A phenylalanine stands out on the face of this target, a large greasy ring among strands that also carry charged and polar side chains. The target is pectate lyase from Actinomycetes, possibly one domain of it; enzymes of this family cut pectin, a plant cell-wall polymer. The binder is a minibinder of 64 residues. Structures and binding outcomes here are all computed, not measured, and any of them may be mistaken.

Target, pectate lyase: MDATISASDKVFQHNGSGTVHIKNFRVENAGKLYRACGNCSTSYQRHVVIDNVVVRDTDAIAGINTNWGDTARFSRITIVGDPDRHTSICVKYRGVPKGSEPVEIREGADGVNCLYAPSDITYQ
Binder, starting template: MSDITIELDSNKLYVYYEGEEPTRLKSGKKLRIPIDDTDDDDDYLEINVDGVPLRVRRRRRRRR

Backbone model:
């Protein structure tokens, strides 16, 4: 791994099954830190746990497909340089079969799929 | 379901499965890490990292 800033649309794309833990990480200049695939061949239920992560100049931290039961849990998240608080923390999609584009529904904590409280998020 | 952990330690990227020793990920623009022992070739985590900086620095967008 080189020490350069990623310009990728998604840093972690979760195509498969199971749970991904992202911890002690820093991301800058990305579309999303994590995206649960919403139009892969298999519509797995996917889970992500994001802990102790610093986020800068990134559109969204996680995108997940709620119609498949995906979950994203957040703790110790620091968002840097975002005074207007425009960074999306957890974006909810409707996942679709391969060949179509997933549909964005809404964003924000909900106690079911997007799991965090205001105390989990620090703006600096 | 298998748990995979991705951790940044001293600007090095590590991956490990539950109960296993961490493995350092080598440099690459796109890495595919298998999640389970399955016959589904799409059962993986894709990592798209251009580097792991000591400090996050702003860079101009590159053409590929």
């Amino acid at each position: 791994m080189d020490a350069t800033i990623s310009a990728s649309d998604k840093v972690f794309q979760h195509n498969g099954s199971g749970t991904v833990h992202i911890k002690n990480f820093r991301v800058e200049n990305a579309g999303k830190l994590y995206r649960a695939c919403g139009n892969c061949s298999t519509s797995y239920q996917r889970h992500v746990v994001i802990d102790n992560v610093v986020v800068r100049d990134t559109d969204a931290i996680a995108g997940i497909n709620t119609n498949w039961g995906d979950t994203a849990r957040f703790s110790r998240i620091t968002i840097v340089g975002d005074p207007d608080r425009h960074t999306s923390i957890c974006v909810k999609y409707r996942g679709v079969p391969k060949g179509s584009e997933p549909v964005e529904i809404r964003e924000g904590a909900d106690g079911v799929n997007c799991l965090y409280a205001p105390s989990d998020i620090t703006y600096q | 379901m298998s748990d995979i952990t991705i951790e940044l330690d001293s600007n090095k990227l590590y991956v490990y499965y539950e109960g296993e020793e961490p493995t350092r990920l080598k440099s690459g623009k796109k890495l595919r890490i298998p999640i389970d022992d399955t016959d589904d070739d799409d059962d993986y985590l894709e990592i798209n990292v251009d580097g792991v900086p000591l400090r996050v620095r702003r860079r101009r967008r590159r053409r590929r």

That phenylalanine is the target's F12. Near it in the site are the greasy V20, I22 and F25, the polar Q13, H14 and T19, and a charged group made up of D2, K23, R26, E28 and R56. Much of the site is strand, so a binder can pair its backbone with the target's as well as place side chains. The starting template has no modelled pose that can be trusted, so its contacts can't be read yet. Each round swaps one or two binder residues and compares the result with the template, the best design so far.

The first round takes E46→D, in the binder's fourth strand. Predicted binding is essentially unchanged, and the template stays as it is. The swap keeps the negative charge and shortens the side chain. Neither version settles into a reliable pose, so no contact can explain the result.

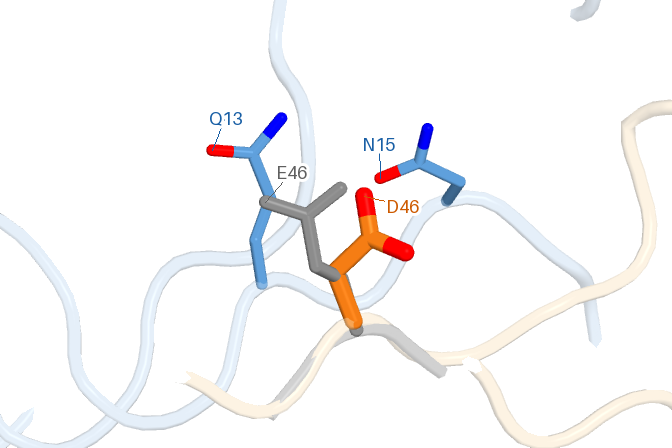
Binder swap E46→D, with the old side chain in gray, the new one in orange, and the target's Q13 and N15 in blue. The close-ups each come from a single predicted structure, whose polar contacts are dashed; a bond that most other predictions lack is treated as absent in the text.

The next round stays at the same binder position with E46→L, trading a charged side chain for a greasy one of similar length. It is predicted to bind no better and no worse, so E46 remains. The pose is still unreliable on both sides of the comparison. All this round shows is that removing the charge here doesn't, by itself, rescue the model.

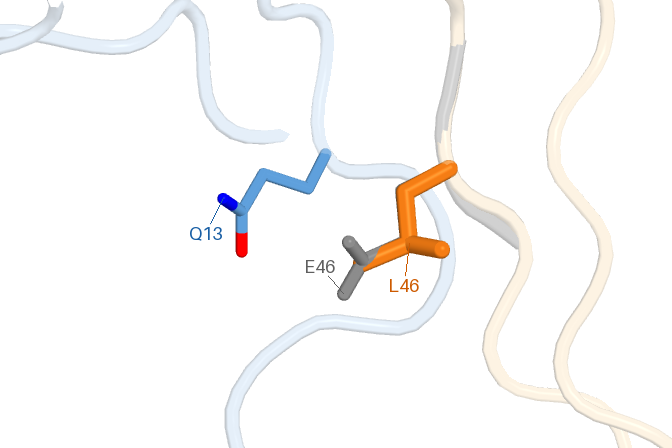
Binder swap E46→L, drawn with the target's Q13.

Now P53→S, further along the same binder strand. The variant is a far better predicted binder, and S53 enters the template. With P53 there was no dependable pose to read. With S53 the modelled backbone hydrogen-bonds to the backbone of the target's T4, and the serine side chain hydrogen-bonds to the target's E28. A likely reason is that proline suits strand pairing poorly, while serine allows it and adds a small polar group.

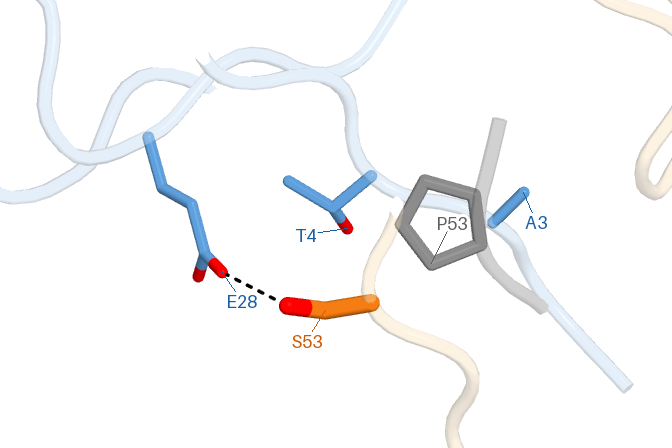
Binder swap P53→S, beside the target's A3, T4 and E28.

Y44→G comes next, at the start of the binder's fourth strand. It scores far below the template in predicted binding, and Y44 is kept. In the template, Y44 pairs backbone to backbone with the target's N15 and G16, while its side chain lies against N15 and hydrogen-bonds to it. G44 keeps the backbone pairing but has no side chain to do the rest. Contacts from the neighboring binder residues D42 and D43 to the target's G16 and S17 disappear too. The loss probably reflects the missing aromatic side chain, perhaps along with a looser strand start, since glycine is flexible.

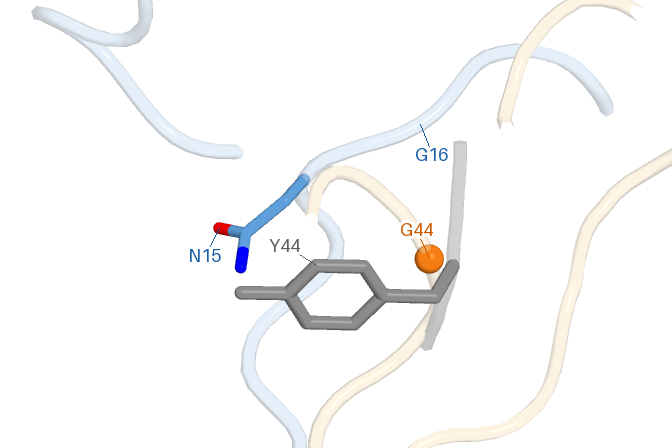
Binder swap Y44→G, with the target's N15 and G16.

At the other edge of the interface, in the binder's first strand, the swap is D3→T. Predicted binding is stronger, and T3 joins the template. D3 had hydrogen-bonded to the target's H21 and rested against it. T3 gives up that hydrogen bond but touches both T19 and H21, and the neighboring S2 gains a backbone pairing with T19. Threonine is uncharged and generally comfortable in strands, which may be worth more here than the lost bond.

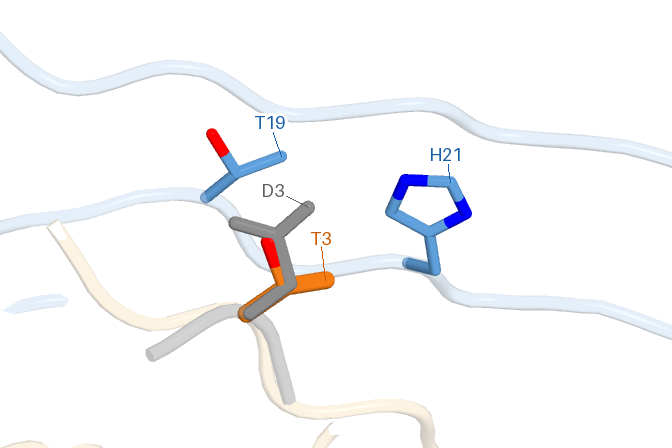
Binder swap D3→T, facing the target's T19 and H21.

Three residues along that strand, the round tries I6→Y. The computed result is a large predicted loss, so I6 stays. In the template I6 sits against the target's F12, and its backbone pairs with H21 and K23. With Y6 the model no longer finds a trustworthy pose, so no new contacts can be described. Tyrosine is much bulkier than isoleucine and carries a polar hydroxyl; either could be hard to fit in this greasy spot.

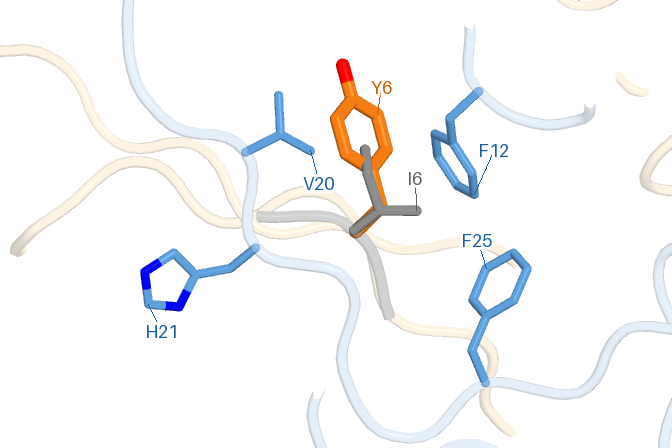
Binder swap I6→Y, with the target's F12, V20, H21 and F25.

Back in the fourth strand, L45→F puts an aromatic ring where the binder has leucine. The variant is a far poorer predicted binder, and L45 holds its place. L45 lies against the target's F12, H14 and V20; F45 leaves the complex without a reliable pose. The extra bulk of the ring is a plausible cause, though with the pose lost the contacts can't confirm it.

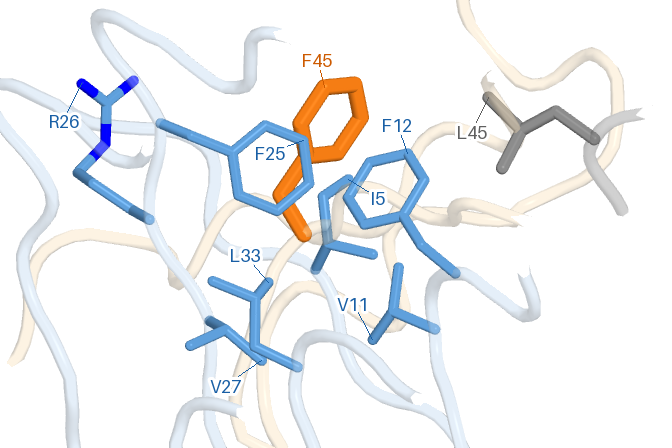
Binder swap L45→F, with the variant laid onto the earlier design's pose near target residues including F12, F25 and R26.

The same binder position is tried in the opposite direction, L45→V, a smaller greasy side chain. This one is predicted to bind better, and V45 goes into the template. It still touches F12, H14 and V20, the same three target residues as before. Around it, the binder's D42 picks up hydrogen bonds to the target's N15, T42 and Y44, while Y44 of the binder loses its hydrogen bond to N15, and E46 and V52 lose their contacts with Q13 and I5. A compact side chain may simply fit this spot more easily than leucine or phenylalanine.

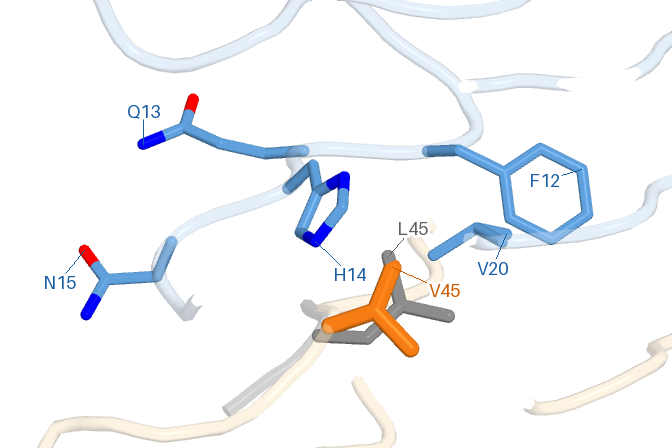
Binder swap L45→V, beside the target's F12, Q13, H14, N15 and V20.

A double swap follows near the end of the fourth strand: L54→N with R55→N. The pair scores below the template, a plain predicted loss, and neither change is carried forward. L54 had covered the target's M1 and A3; N54 only grazes D2 and A3. R55 had paired its backbone with D2, hydrogen-bonded to T4 and formed a salt bridge with E28, despite sitting near the like-charged R56; N55 holds no lasting contact with the target. Losing greasy cover and a positive charge together may explain the drop, but this round can't say which matters more.

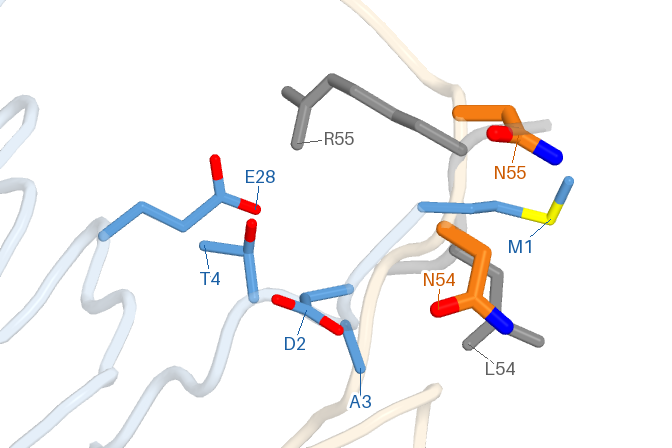
Binder swaps L54→N and R55→N, with the target's M1, D2, A3, T4 and E28.

The next pair is D43→N, in the loop before the fourth strand, and V45→I, just inside it. Predicted binding barely moves, so the template keeps D43 and V45. N43 makes the same hydrogen bonds to the target's S17, to its side chain and its backbone, that D43 made. I45 still lies against F12 and V20 but loses H14. Asparagine is close to aspartate in size and polarity, and isoleucine is only slightly larger than valine, so a small effect is reasonable, although two opposing effects could also cancel.

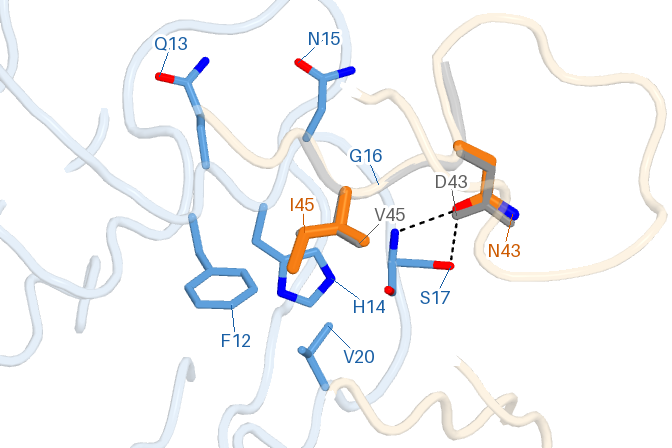
Binder swaps V45→I and D43→N, near target residues including F12, H14, S17 and V20.

Another pair joins the two edges of the interface: M1→E at the binder's first residue and E46→Q in the fourth strand. Together they give a predicted gain, and both enter the template. M1 had hardly met the target's G18; E1 rests against it and its side chain hydrogen-bonds to the G18 backbone. Q46 keeps the backbone pairing with Q13 that E46 already had. The visible new contact is at E1, where a polar side chain can use an exposed backbone, but the swaps aren't separated, so the credit stays shared.

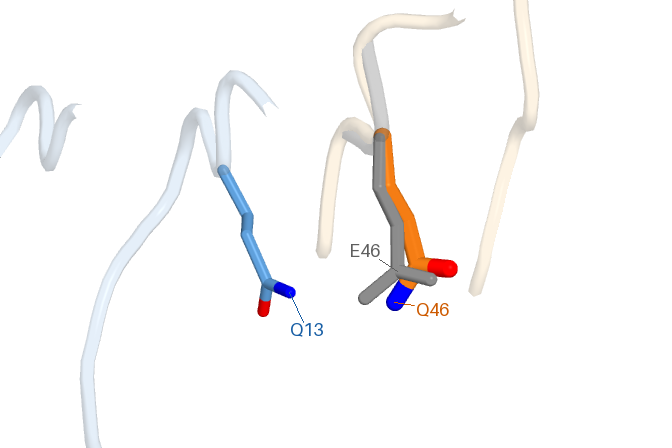
Binder swap E46→Q, with the target's Q13; its partner M1→E is not drawn.

Two swaps in the first strand and its lead-in come next: E1→K and L8→Y. Predicted binding is far weaker, and E1 and L8 both stay. E1 had its contacts with G18, while L8 lay against the target's A3, F25 and R26 and paired its backbone with N24. The variant has no dependable pose, so all of these become unreadable. One swap reverses a charge and the other puts a bulkier, more polar side chain in a greasy spot; either could do the harm, and nothing here tells them apart.

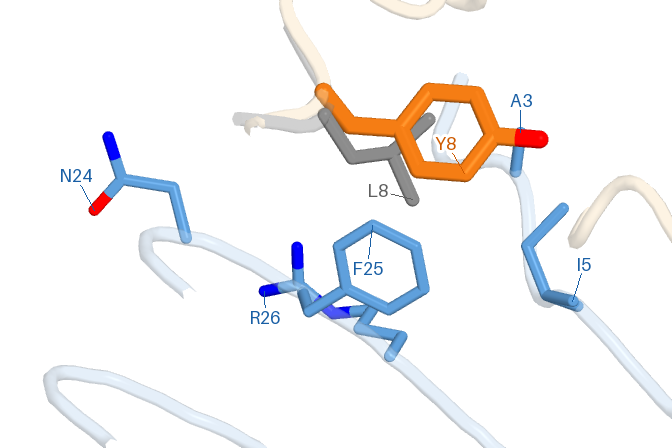
Binder swap L8→Y, beside the target's A3, I5, N24, F25 and R26; its partner E1→K is not drawn.

The following round changes S2→P and I4→L together, both in the first strand. The pair is a far poorer predicted binder, so the template is unchanged. P2 keeps the backbone pairing with the target's T19, and L4 keeps its pairing with T19 and H21, but the contact between I4 and V20 is gone. T3 also loses its touch on T19. The binder's E7 drops N24 and gains a salt bridge with K23, which evidently doesn't make up the difference in the prediction. Whether position 2 or position 4 is to blame remains open at this point.

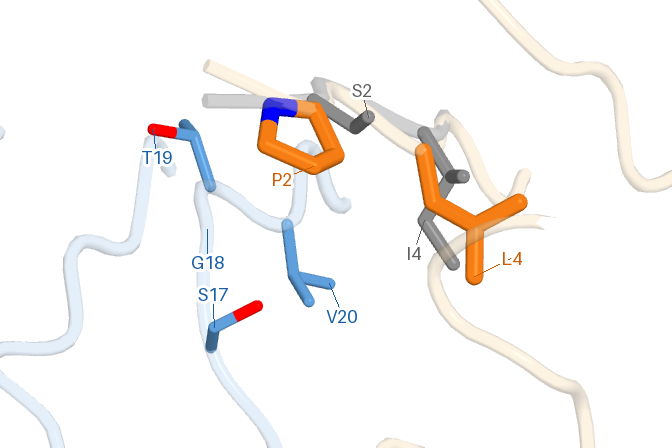
Binder swaps I4→L and S2→P, with the target's S17, G18, T19 and V20.

I6→F returns to the middle of the first strand with an aromatic ring that lacks tyrosine's hydroxyl. It scores far below the template in predicted binding, and I6 remains. On paper F6 looks well connected: it reaches the target's F12, V20 and F25 and keeps the backbone pairing with H21 and K23. Yet the modelled pose has shifted. As with Y6, the size of the ring is the likeliest problem, and the hydroxyl isn't needed to explain it.

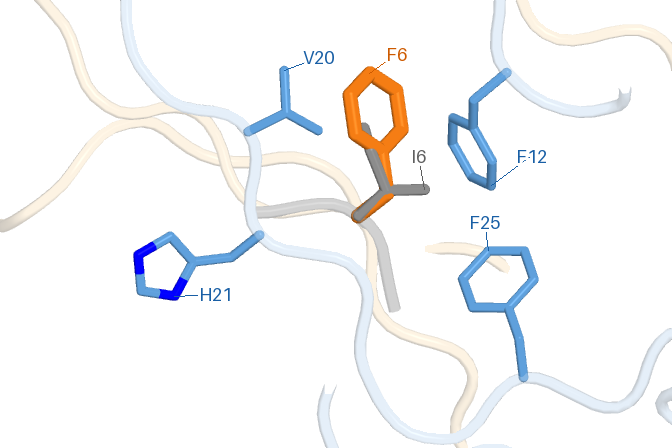
Binder swap I6→F, with the target's F12, V20, H21 and F25.

V56→G trims a greasy side chain in the loop just after the fourth strand. It is predicted to bind about as well as before, so the template keeps V56. V56 touches the target's M1, and G56 touches nothing lastingly. That contact seems to contribute little, perhaps because it lies at the edge of the interface.

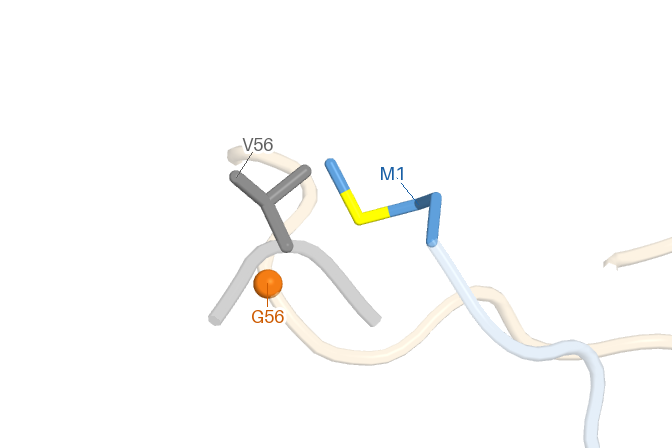
Binder swap V56→G, beside the target's M1.

Finally I4→L is tried alone. The predicted loss is large again, and I4 stays. L4 keeps its backbone pairing with T19 and H21 but, as in the earlier pair, no longer touches V20. So this swap is damaging in the model without any help from P2. Leucine is as greasy as isoleucine and the same size, so the difference probably lies in shape: isoleucine branches closer to the backbone.

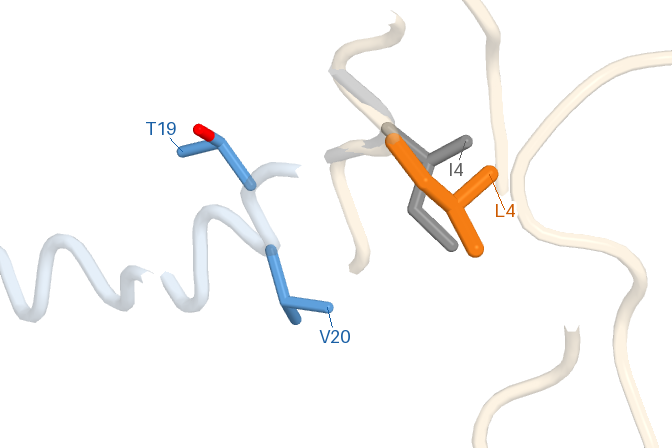
Binder swap I4→L, with the target's T19 and V20.

The best predicted design is therefore the template formed when E1 and Q46 came in, which also carries T3, V45 and S53. It is a far better predicted binder than the starting sequence, and its modelled interface is confident.

Final binder: ESTITIELDSNKLYVYYEGEEPTRLKSGKKLRIPIDDTDDDDDYVQINVDGVSLRVRRRRRRRR

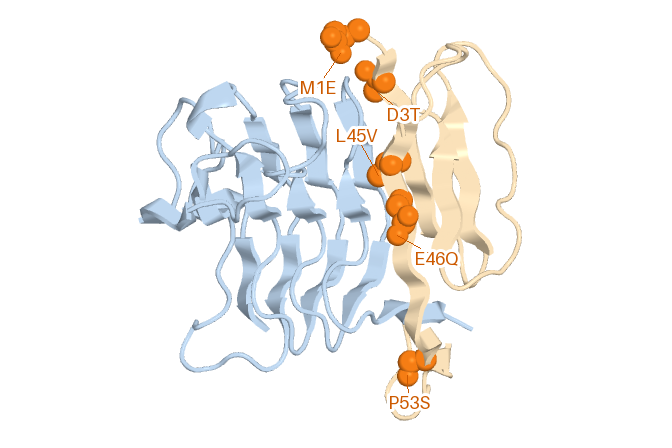
The whole final complex, with the target in pale blue, the binder in pale orange, and the side chains that differ from the start as orange spheres.

What the predictions favor for this target is a binder that lays two strands along it. The first, from S2 to L8, pairs with the target's T19, H21, K23 and N24. The fourth, from Y44 to R55, pairs with the stretch from G16 back to D2. A strand-friendly residue belongs at position 53, where replacing proline brings the largest predicted gain.

Between the strands, the target's F12 and V20 favor compact greasy side chains. Isoleucine is best of those tried at positions 4 and 6: leucine fails at 4, and both aromatic rings fail at 6. At 45 valine beats leucine, phenylalanine fails, and isoleucine looks tolerable, though it was tried only alongside N43. Leucine at 8 meets A3, F25 and R26, and is worth keeping, with the caution that Y8 was tested only together with K1.

Toward the target's N15 to G18 loop, the predictions favor an aromatic tyrosine at 44 and polar side chains at 42 and 43, with asparagine apparently acceptable at 43. Threonine at 3 is preferred over aspartate. Glutamate at 1 can reach G18, but its benefit is tied to Q46. Near M1 and D2, keeping L54 and R55 is the safer choice, though their separate worth is unknown, while position 56 tolerates losing its side chain. The main things to avoid are large rings at 6 and 45, glycine at 44, and the assumption that more contacts mean a better design: F6 gains contacts and is still predicted to bind far worse.